The binder covered a patch of strands and adjoining loops on an acyl-CoA thioesterase from Gammaproteobacteria, a surface that mixed acidic and basic side chains with aromatic and aliphatic ones. It was an 84-residue minibinder and met this patch with two helices.

Target sequence: MIELEATVEVLVAYHDCDPAGVVWHGNYLRYFDEARCVLLDKINYGYTEMEKAGHVWPVIDANVRYLKAVGFDEKIQVTARLEEYEYRLKLSYQVHNSAGALVTKGMTVQVAVNKETEEMCMGSPRVLFERLGIEYV

Starting binder sequence: GKTPLERYLEQKLKQLARYFEILAEHIAALAAIIGSGDDSADTRFDRAEVEFDIADITEVIAKLAAYIPKLKKEVRAERARRGQ

Backbone model:
């Protein structure tokens, strides 16, 4: 099993917050995206590299569980972890506050779509395995 | 040696076998959740995720399994052209 993760620090901005003064729930998806981009960059397989290989990777599922509110000017640690890669990209996310408490967790699933045919790939493209440094299956 | 088409068939058979292993791993995870007896909201969240995972890999397996007979037919035709 490949172990790959990335953590980003986010300083919660005023404009991230709703009228109650806490992070508007939808902004967690943006924070996940930031961590995911750093994770994929570690294996040189970000959006540009996916396009060069002839694929797009739409997000098809996302789940978020909100455990504790986060306010303006708080620092949070957003960690993305690669969970599945052989037939889809499944990433998990954990968000911790400065005290180390888990405040939000989530998941996204992306699937490879051939850009020319617009068909979903039956398994992840060979290039992903190459970038992960493992045998193509 | 093997042709590119024969290697492609081998790769797809390998993928199918591996995907059944993934399915089995998810089924075991679901069984562990059910066997825990925990019906908390957090556990229901985890269970739903595993159920989606099972559905997703099952669909991929079905598509791959339907494709393999077509690929075997192509390999047989290639071999016939080569006199094998």
């Amino acid at each position: 099993m490949i172990e790959l993760e990335a953590t980003v620090e986010v300083l919660v901005a005023y404009h991230d917050c709703d009228p109650a003064g806490v992070v508007w729930h939808g902004n967690y998806l943006r924070y996940f995206d930031e961590a995911r981009c750093v994770l994929l960059d570690k294996i040189n397989y970000g959006y540009t590299e996916m396009e060069k290989a002839g694929h797009v990777w739409p997000v098809i599922d996302a789940n978020v569980r909100y455990l504790k509110a986060v306010g303006f000017d708080e620092k949070i640690q957003v960690t993305a972890r690669l969970e599945e890669y052989e037939y889809r990209l499944k990433l998990s996310y954990q968000v911790h506050n400065s005290a180390g408490a888990l405040v939000t967790k989530g998941m996204t699933v992306q699937v490879a779509v051939n850009k020319e045919t617009e068909e979903m790939c039956m398994g992840s493209p060979r290039v992903l395995f190459e970038r992960l440094g493992i045998e193509y299956v | 040696g093997k042709t590119p088409l024969e290697r492609y068939l081998e790769q797809k058979l390998k993928q199918l076998a591996r995907y059944f292993e993934i399915l089995a791993e998810h089924i075991a995870a679901l069984a562990a959740i059910i066997g825990s007896g925990d019906d908390s909201a957090d556990t229901r969240f985890d269970r739903a995720e595993v159920e989606f995972d099972i559905a997703d890999i099952t669909e991929v397996i079905a598509k791959l399994a339907a494709y393999i007979p077509k690929l075997k037919k192509e390999v047989r035709a290639e071999r016939a052209r080569r006199g094998q």

Nothing was measured: the structures and binding effects were computed, and are best read as plausible guesses. Each mutant was made from and compared with the reference, meaning the best design so far, initially the starting binder. All substitutions were in the binder.

## Mutant 1: F45W

F45W, in helix 2, was predicted to make little difference. Tryptophan lay against target Asn63, Val64, Arg65 and Lys105, as phenylalanine had, suggesting that this site accommodated a larger ring without rewarding it. Phe45 was kept.

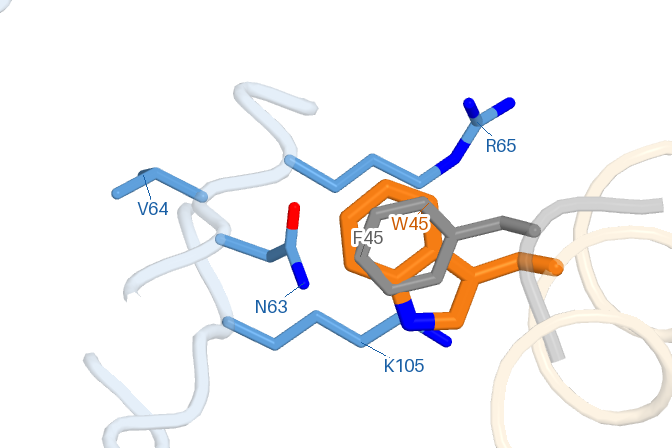
F45W is shown with the old side chain in gray, the new one in orange, and target Asn63, Val64, Arg65 and Lys105 in blue. Throughout, dashed lines are the polar contacts of just the one model drawn; the description keeps to bonds found in a majority of the models.

## Mutant 2: Q15V

The computed effect of Q15V, in helix 1, was neutral. Glutamine had touched target Val137, whereas valine met target Glu86 and Tyr87 in a shifted pose. Binder Tyr19 replaced His26 as the hydrogen-bond partner of target Glu84. Gains and losses apparently balanced, and Gln15 stayed.

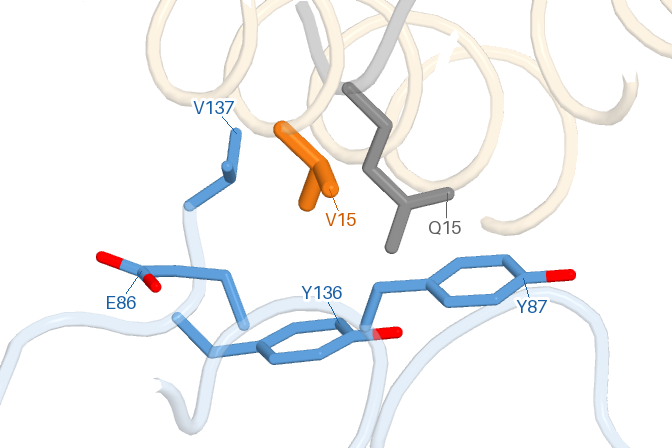
Q15V is shown with target Glu86, Tyr87, Tyr136 and Val137.

## Mutant 3: F45M

F45M was expected to hurt binding and was dropped. Methionine still reached target Asn63 and Arg65 but not Val64 or Lys105. Binder Asp46 also lost its salt bridge, and binder His26 its hydrogen bond. Since tryptophan had been tolerated, a broad ring probably covered these strands better than a flexible chain.

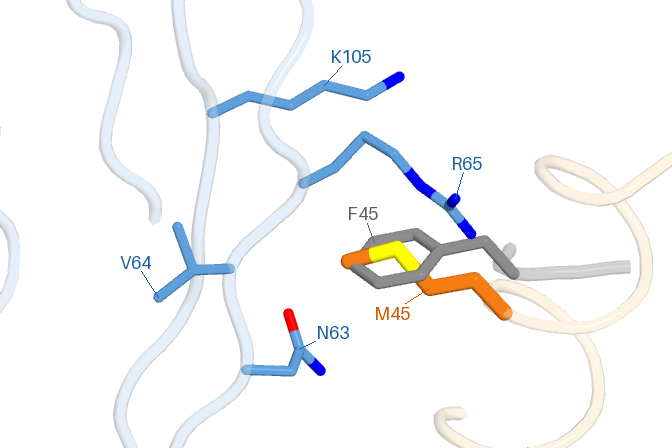
F45M is shown with target Asn63, Val64, Arg65 and Lys105.

## Mutant 4: D42E and E49L

Together, D42E and E49L in helix 2 were computed to be unfavorable. Binder Glu42 kept the aspartate's salt bridge to target Lys105 but not that to Arg65. Binder Glu49 had paired with target Lys90 and rested on Met107, while leucine touched only target Asn63. Poorer charge pairing was a likely cause, though neither substitution could be blamed individually. Both were discarded.

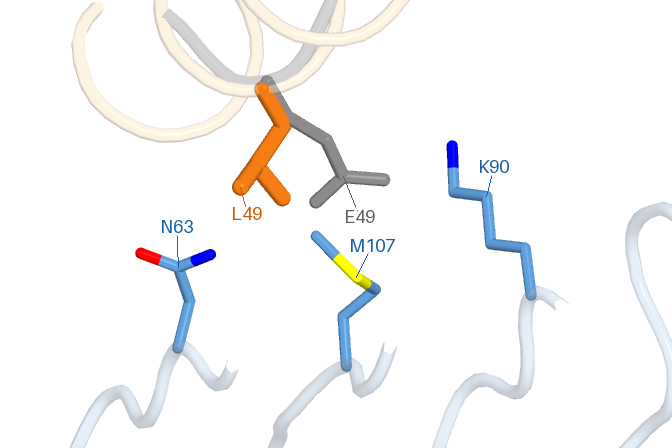
E49L is shown with target Asn63, Lys90 and Met107.

## Mutant 5: Y19A

Y19A, in helix 1, had a strongly negative predicted effect. The tyrosine's packing against target Tyr87 gave way to a backbone hydrogen bond, and binder Asp53 lost its salt bridge to target Arg88. New contacts elsewhere apparently could not make up for the missing ring, and Tyr19 was retained.

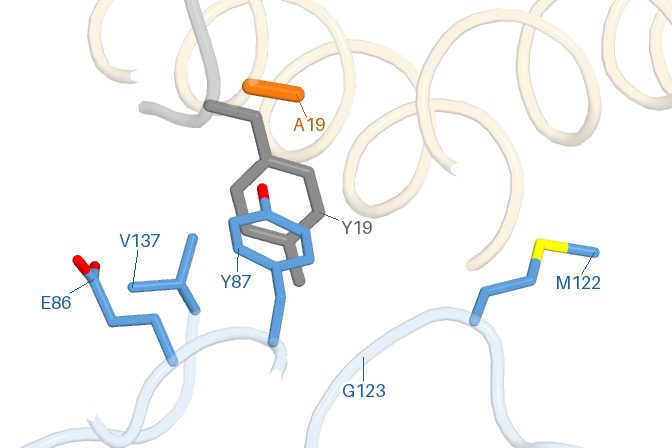
Y19A is shown with target Glu86, Tyr87, Met122, Gly123 and Val137.

## Mutant 6: Y19N

Y19N was expected to hurt binding severely and was not adopted. The binder could not be placed reliably, so no new contacts could be read. Taken with the alanine result, this suggested that a small polar group could not replace the aromatic surface beside target Tyr87.

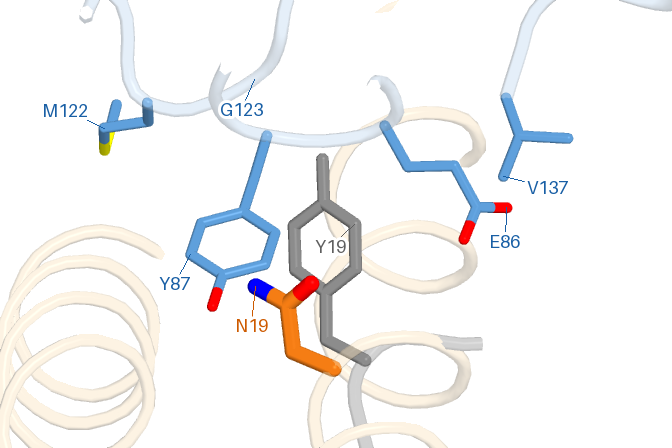
Y19N is shown with target Glu86, Tyr87, Met122, Gly123 and Val137.

## Mutant 7: Q15L and F45M

Combining Q15L with F45M was computed to be highly unfavorable, and the reference stood. The binding arrangement was too uncertain to show what became of the contacts of binder Gln15 and Phe45. F45M alone had cost less, so Q15L presumably added to the damage, at least in this combination.

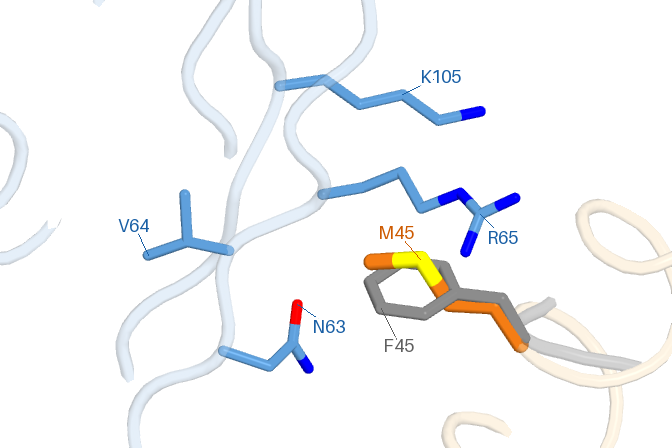
F45M is shown in the double mutant with target Asn63, Val64, Arg65 and Lys105.

## Mutant 8: A41E and D53F

A41E with D53F, both in helix 2, left predicted binding about the same. Binder Ala41 had only grazed target Arg65, whereas glutamate formed a salt bridge with it. Binder Asp53 had paired with target Arg88 and Lys90 while sitting near the like charge of Glu84; phenylalanine instead lay against these residues and target Tyr87. Added packing and charge pairing may have offset the lost bridges, but the individual effects were unresolved. Neither substitution was kept.

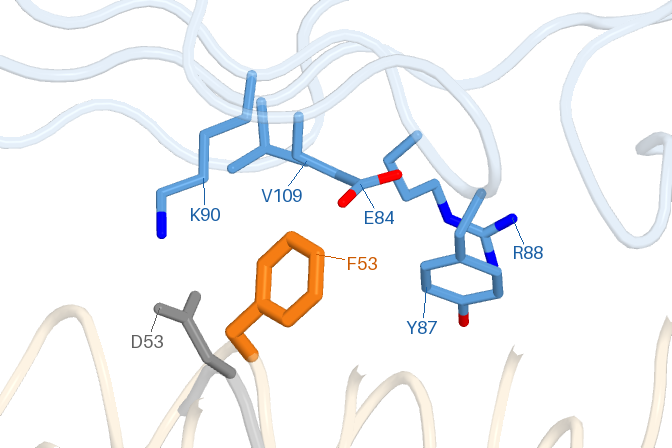
D53F is shown with target Glu84, Tyr87, Arg88, Lys90 and Val109.

## Mutant 9: D46L

The predicted effect of D46L, in helix 2, was negative. Aspartate had formed a salt bridge with target Lys105, while leucine found no lasting partner. Trading a charge pair for an unused hydrophobic group plausibly explained the decline, and Asp46 remained.

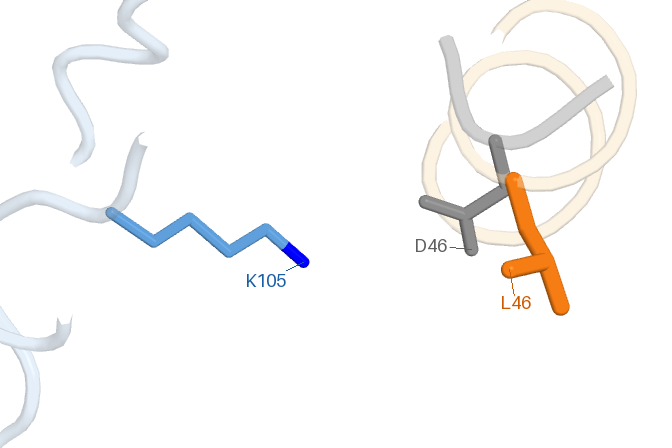
D46L is shown with target Lys105.

## Mutant 10: H26Y

H26Y, in helix 1, was expected to help, and this mutant became the reference. Histidine had hydrogen-bonded only to target Glu84. Tyrosine bonded to target Glu84, Tyr87 and Arg88 and also pressed against Glu84 and Tyr87, so its longer, hydroxyl-tipped ring seemed to suit this partly polar, partly aromatic site. The bridge from binder Asp46 to target Lys105 disappeared, indicating that it was dispensable in this setting.

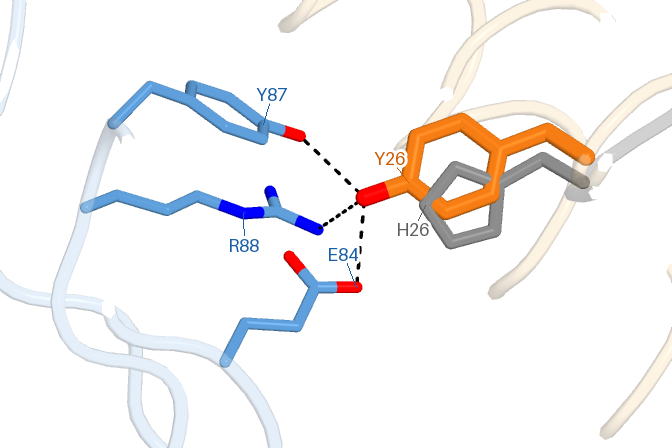
H26Y is shown with target Glu84, Tyr87 and Arg88.

## Mutant 11: D56H

D56H, in helix 2, was computed to be favorable and was carried forward alongside H26Y. Aspartate had paired with target Arg88 but lay close to target Asp61. Histidine hydrogen-bonded to Arg88 and nestled against it and target Tyr87, probably preserving a polar link while relieving repulsion. Binder Lys14 also gained a salt bridge to target Glu135.

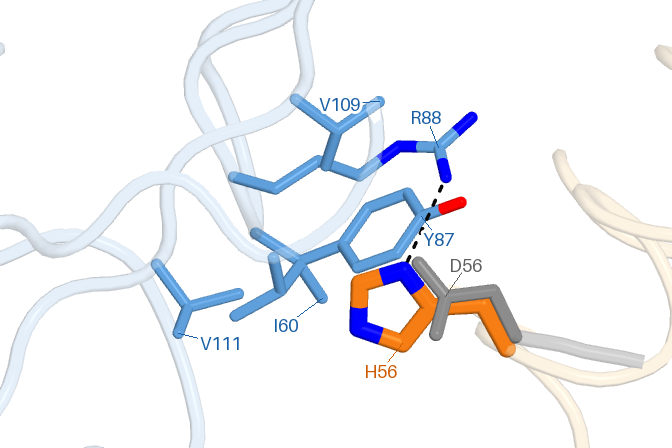
D56H is shown with target Ile60, Tyr87, Arg88, Val109 and Val111.

## Mutant 12: V50A

No appreciable change was predicted for V50A, in helix 2. Neither valine nor alanine engaged the target consistently, which fitted a position outside the interface. The reference kept Val50.

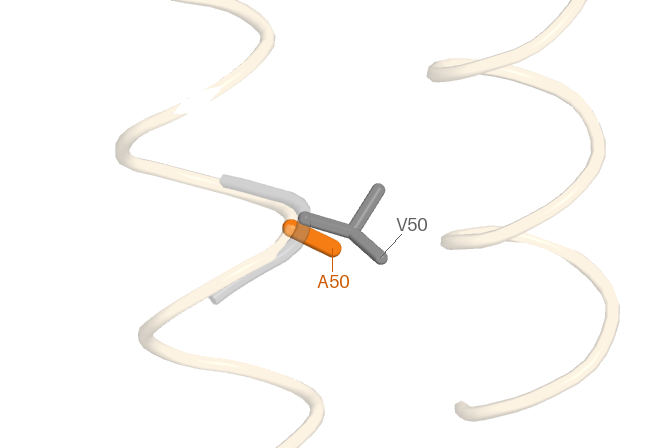
V50A is shown with no target residue near enough to draw.

## Mutant 13: E49Y and I57F

E49Y and I57F, in helix 2, jointly had a large negative predicted effect and were discarded. Binder Tyr49 kept contact with target Met107 and hydrogen-bonded to Asn63, but lacked the glutamate's bridge to Lys90. Binder Phe57 touched target Tyr87 as isoleucine had, while neighboring binder His56 lost its Tyr87 contact and its hydrogen bond to target Arg88. Both mutants lacking Glu49 fared poorly, hinting that its charge mattered, although neither isolated it.

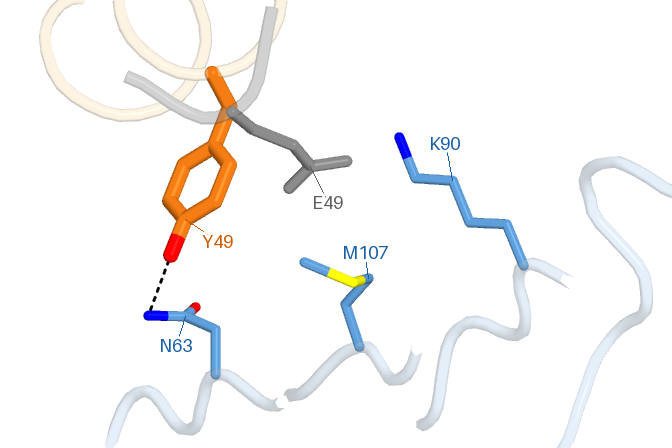
E49Y is shown with target Asn63, Lys90 and Met107.

## Mutant 14: R18V

R18V, in helix 1, was expected neither to help nor to hurt. Valine preserved the arginine's contact with target Val137 but gave up its salt bridge to Glu86, against which binder Tyr19 now rested. That bridge therefore seemed replaceable, though Arg18 stayed.

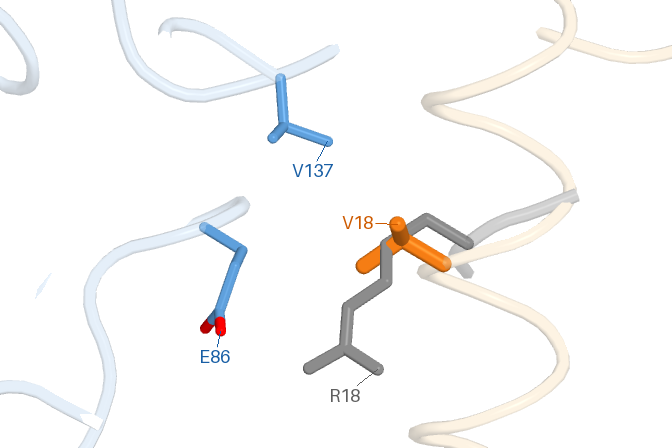
R18V is shown with target Glu86 and Val137.

## Mutant 15: Y26L

Y26L was computed to be very unfavorable. The tyrosine's network with target Glu84, Tyr87 and Arg88 vanished, and leucine made no persistent contact. Hydrophobicity alone appeared insufficient where histidine and tyrosine had offered hydrogen-bonding rings. Tyr26 was retained.

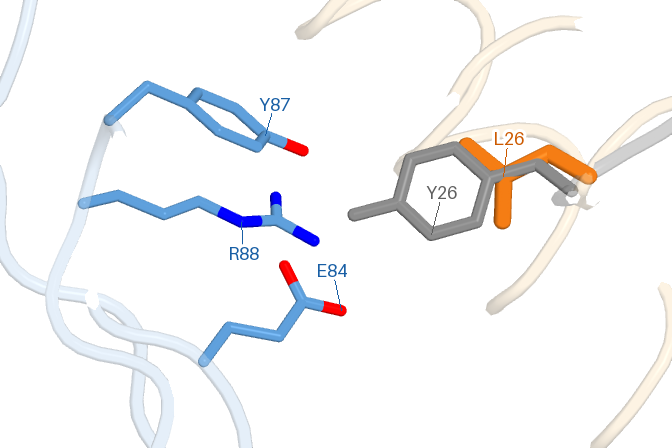
Y26L is shown with target Glu84, Tyr87 and Arg88.

## Mutant 16: Q11L and V60Y

For Q11L in helix 1 with V60Y in helix 2, the predicted effect was positive, and both entered the reference. Binder Leu11 touched target Tyr136 and Val137, where glutamine in the preceding reference had met only Tyr136. Binder Tyr60 kept the valine's contact with target Tyr87 and extended to Met120, Met122 and Gly123. Binder Gln15 and Tyr19 gained hydrogen bonds to the target backbone, although binder His56 lost its packing. Wider nonpolar coverage of the loops probably helped, but the credit could not be divided.

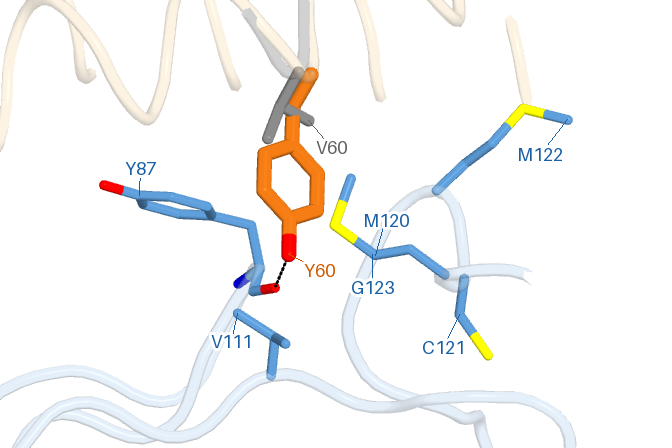
V60Y is shown with target Tyr87, Val111, Met120, Cys121, Met122 and Gly123.

## Mutant 17: D53Y

D53Y was expected to hurt greatly and was not kept. Aspartate had bridged target Arg88 and Lys90, and the mutant gave no trustworthy pose to explain the decline. Losing those bridges may have contributed, yet phenylalanine had been tolerated here alongside A41E. The added hydroxyl, the absence of A41E or the changed reference could each have made the difference.

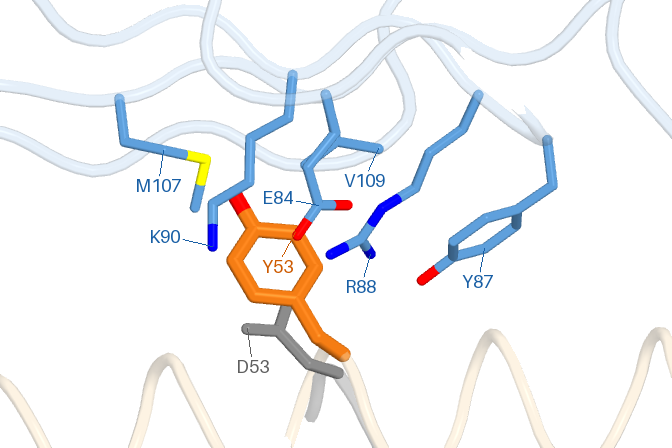
D53Y is shown laid onto the earlier design's pose, with target Glu84, Tyr87, Arg88, Lys90, Met107 and Val109.

## The final design and the target's preferences

The best design was mutant 16, which carried Q11L, H26Y, D56H and V60Y. Its interface was modelled with confidence, and its predicted binding was far more favorable than that of the starting binder.

Final binder sequence: GKTPLERYLELKLKQLARYFEILAEYIAALAAIIGSGDDSADTRFDRAEVEFDIAHITEYIAKLAAYIPKLKKEVRAERARRGQ

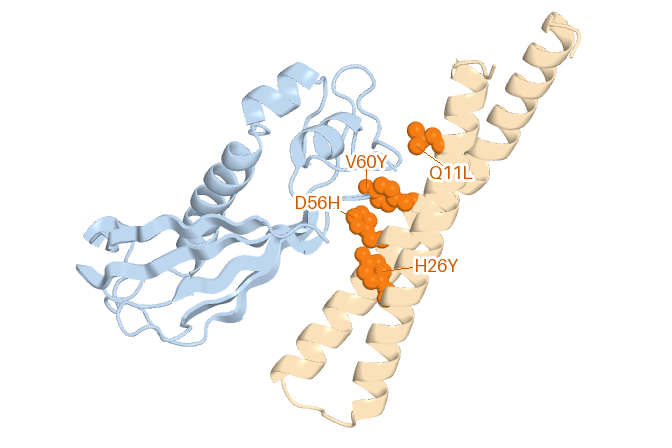
The final complex is shown with the target in pale blue, the binder in pale orange and the substituted side chains as orange spheres.

The predictions favored a binder that surrounded target Tyr87, using Tyr19, Ile22, Tyr26, Ile57 and Tyr60. The clearest preferences were for an aromatic ring at binder position 19, a hydrogen-bonding tyrosine at 26, and histidine over aspartate at 56, near target Arg88 and Asp61. Binder Leu11 and Tyr60 were favored as a pair, covering the loops around target Val137 and Met122.

Toward the target's strands, the predictions favored an aromatic residue at binder position 45 and aspartate over leucine at 46. Less certainly, they favored acids at 42, 49 and 53, facing target Arg65, Arg88 and Lys90. Binder positions 18 and 50 tolerated the substitutions tried. The changes computed to be worth avoiding were shrinking Tyr19, replacing the rings at 26 or 45 with nonaromatic chains, and exchanging salt-bridging acids on helix 2 for bulky uncharged residues without compensation.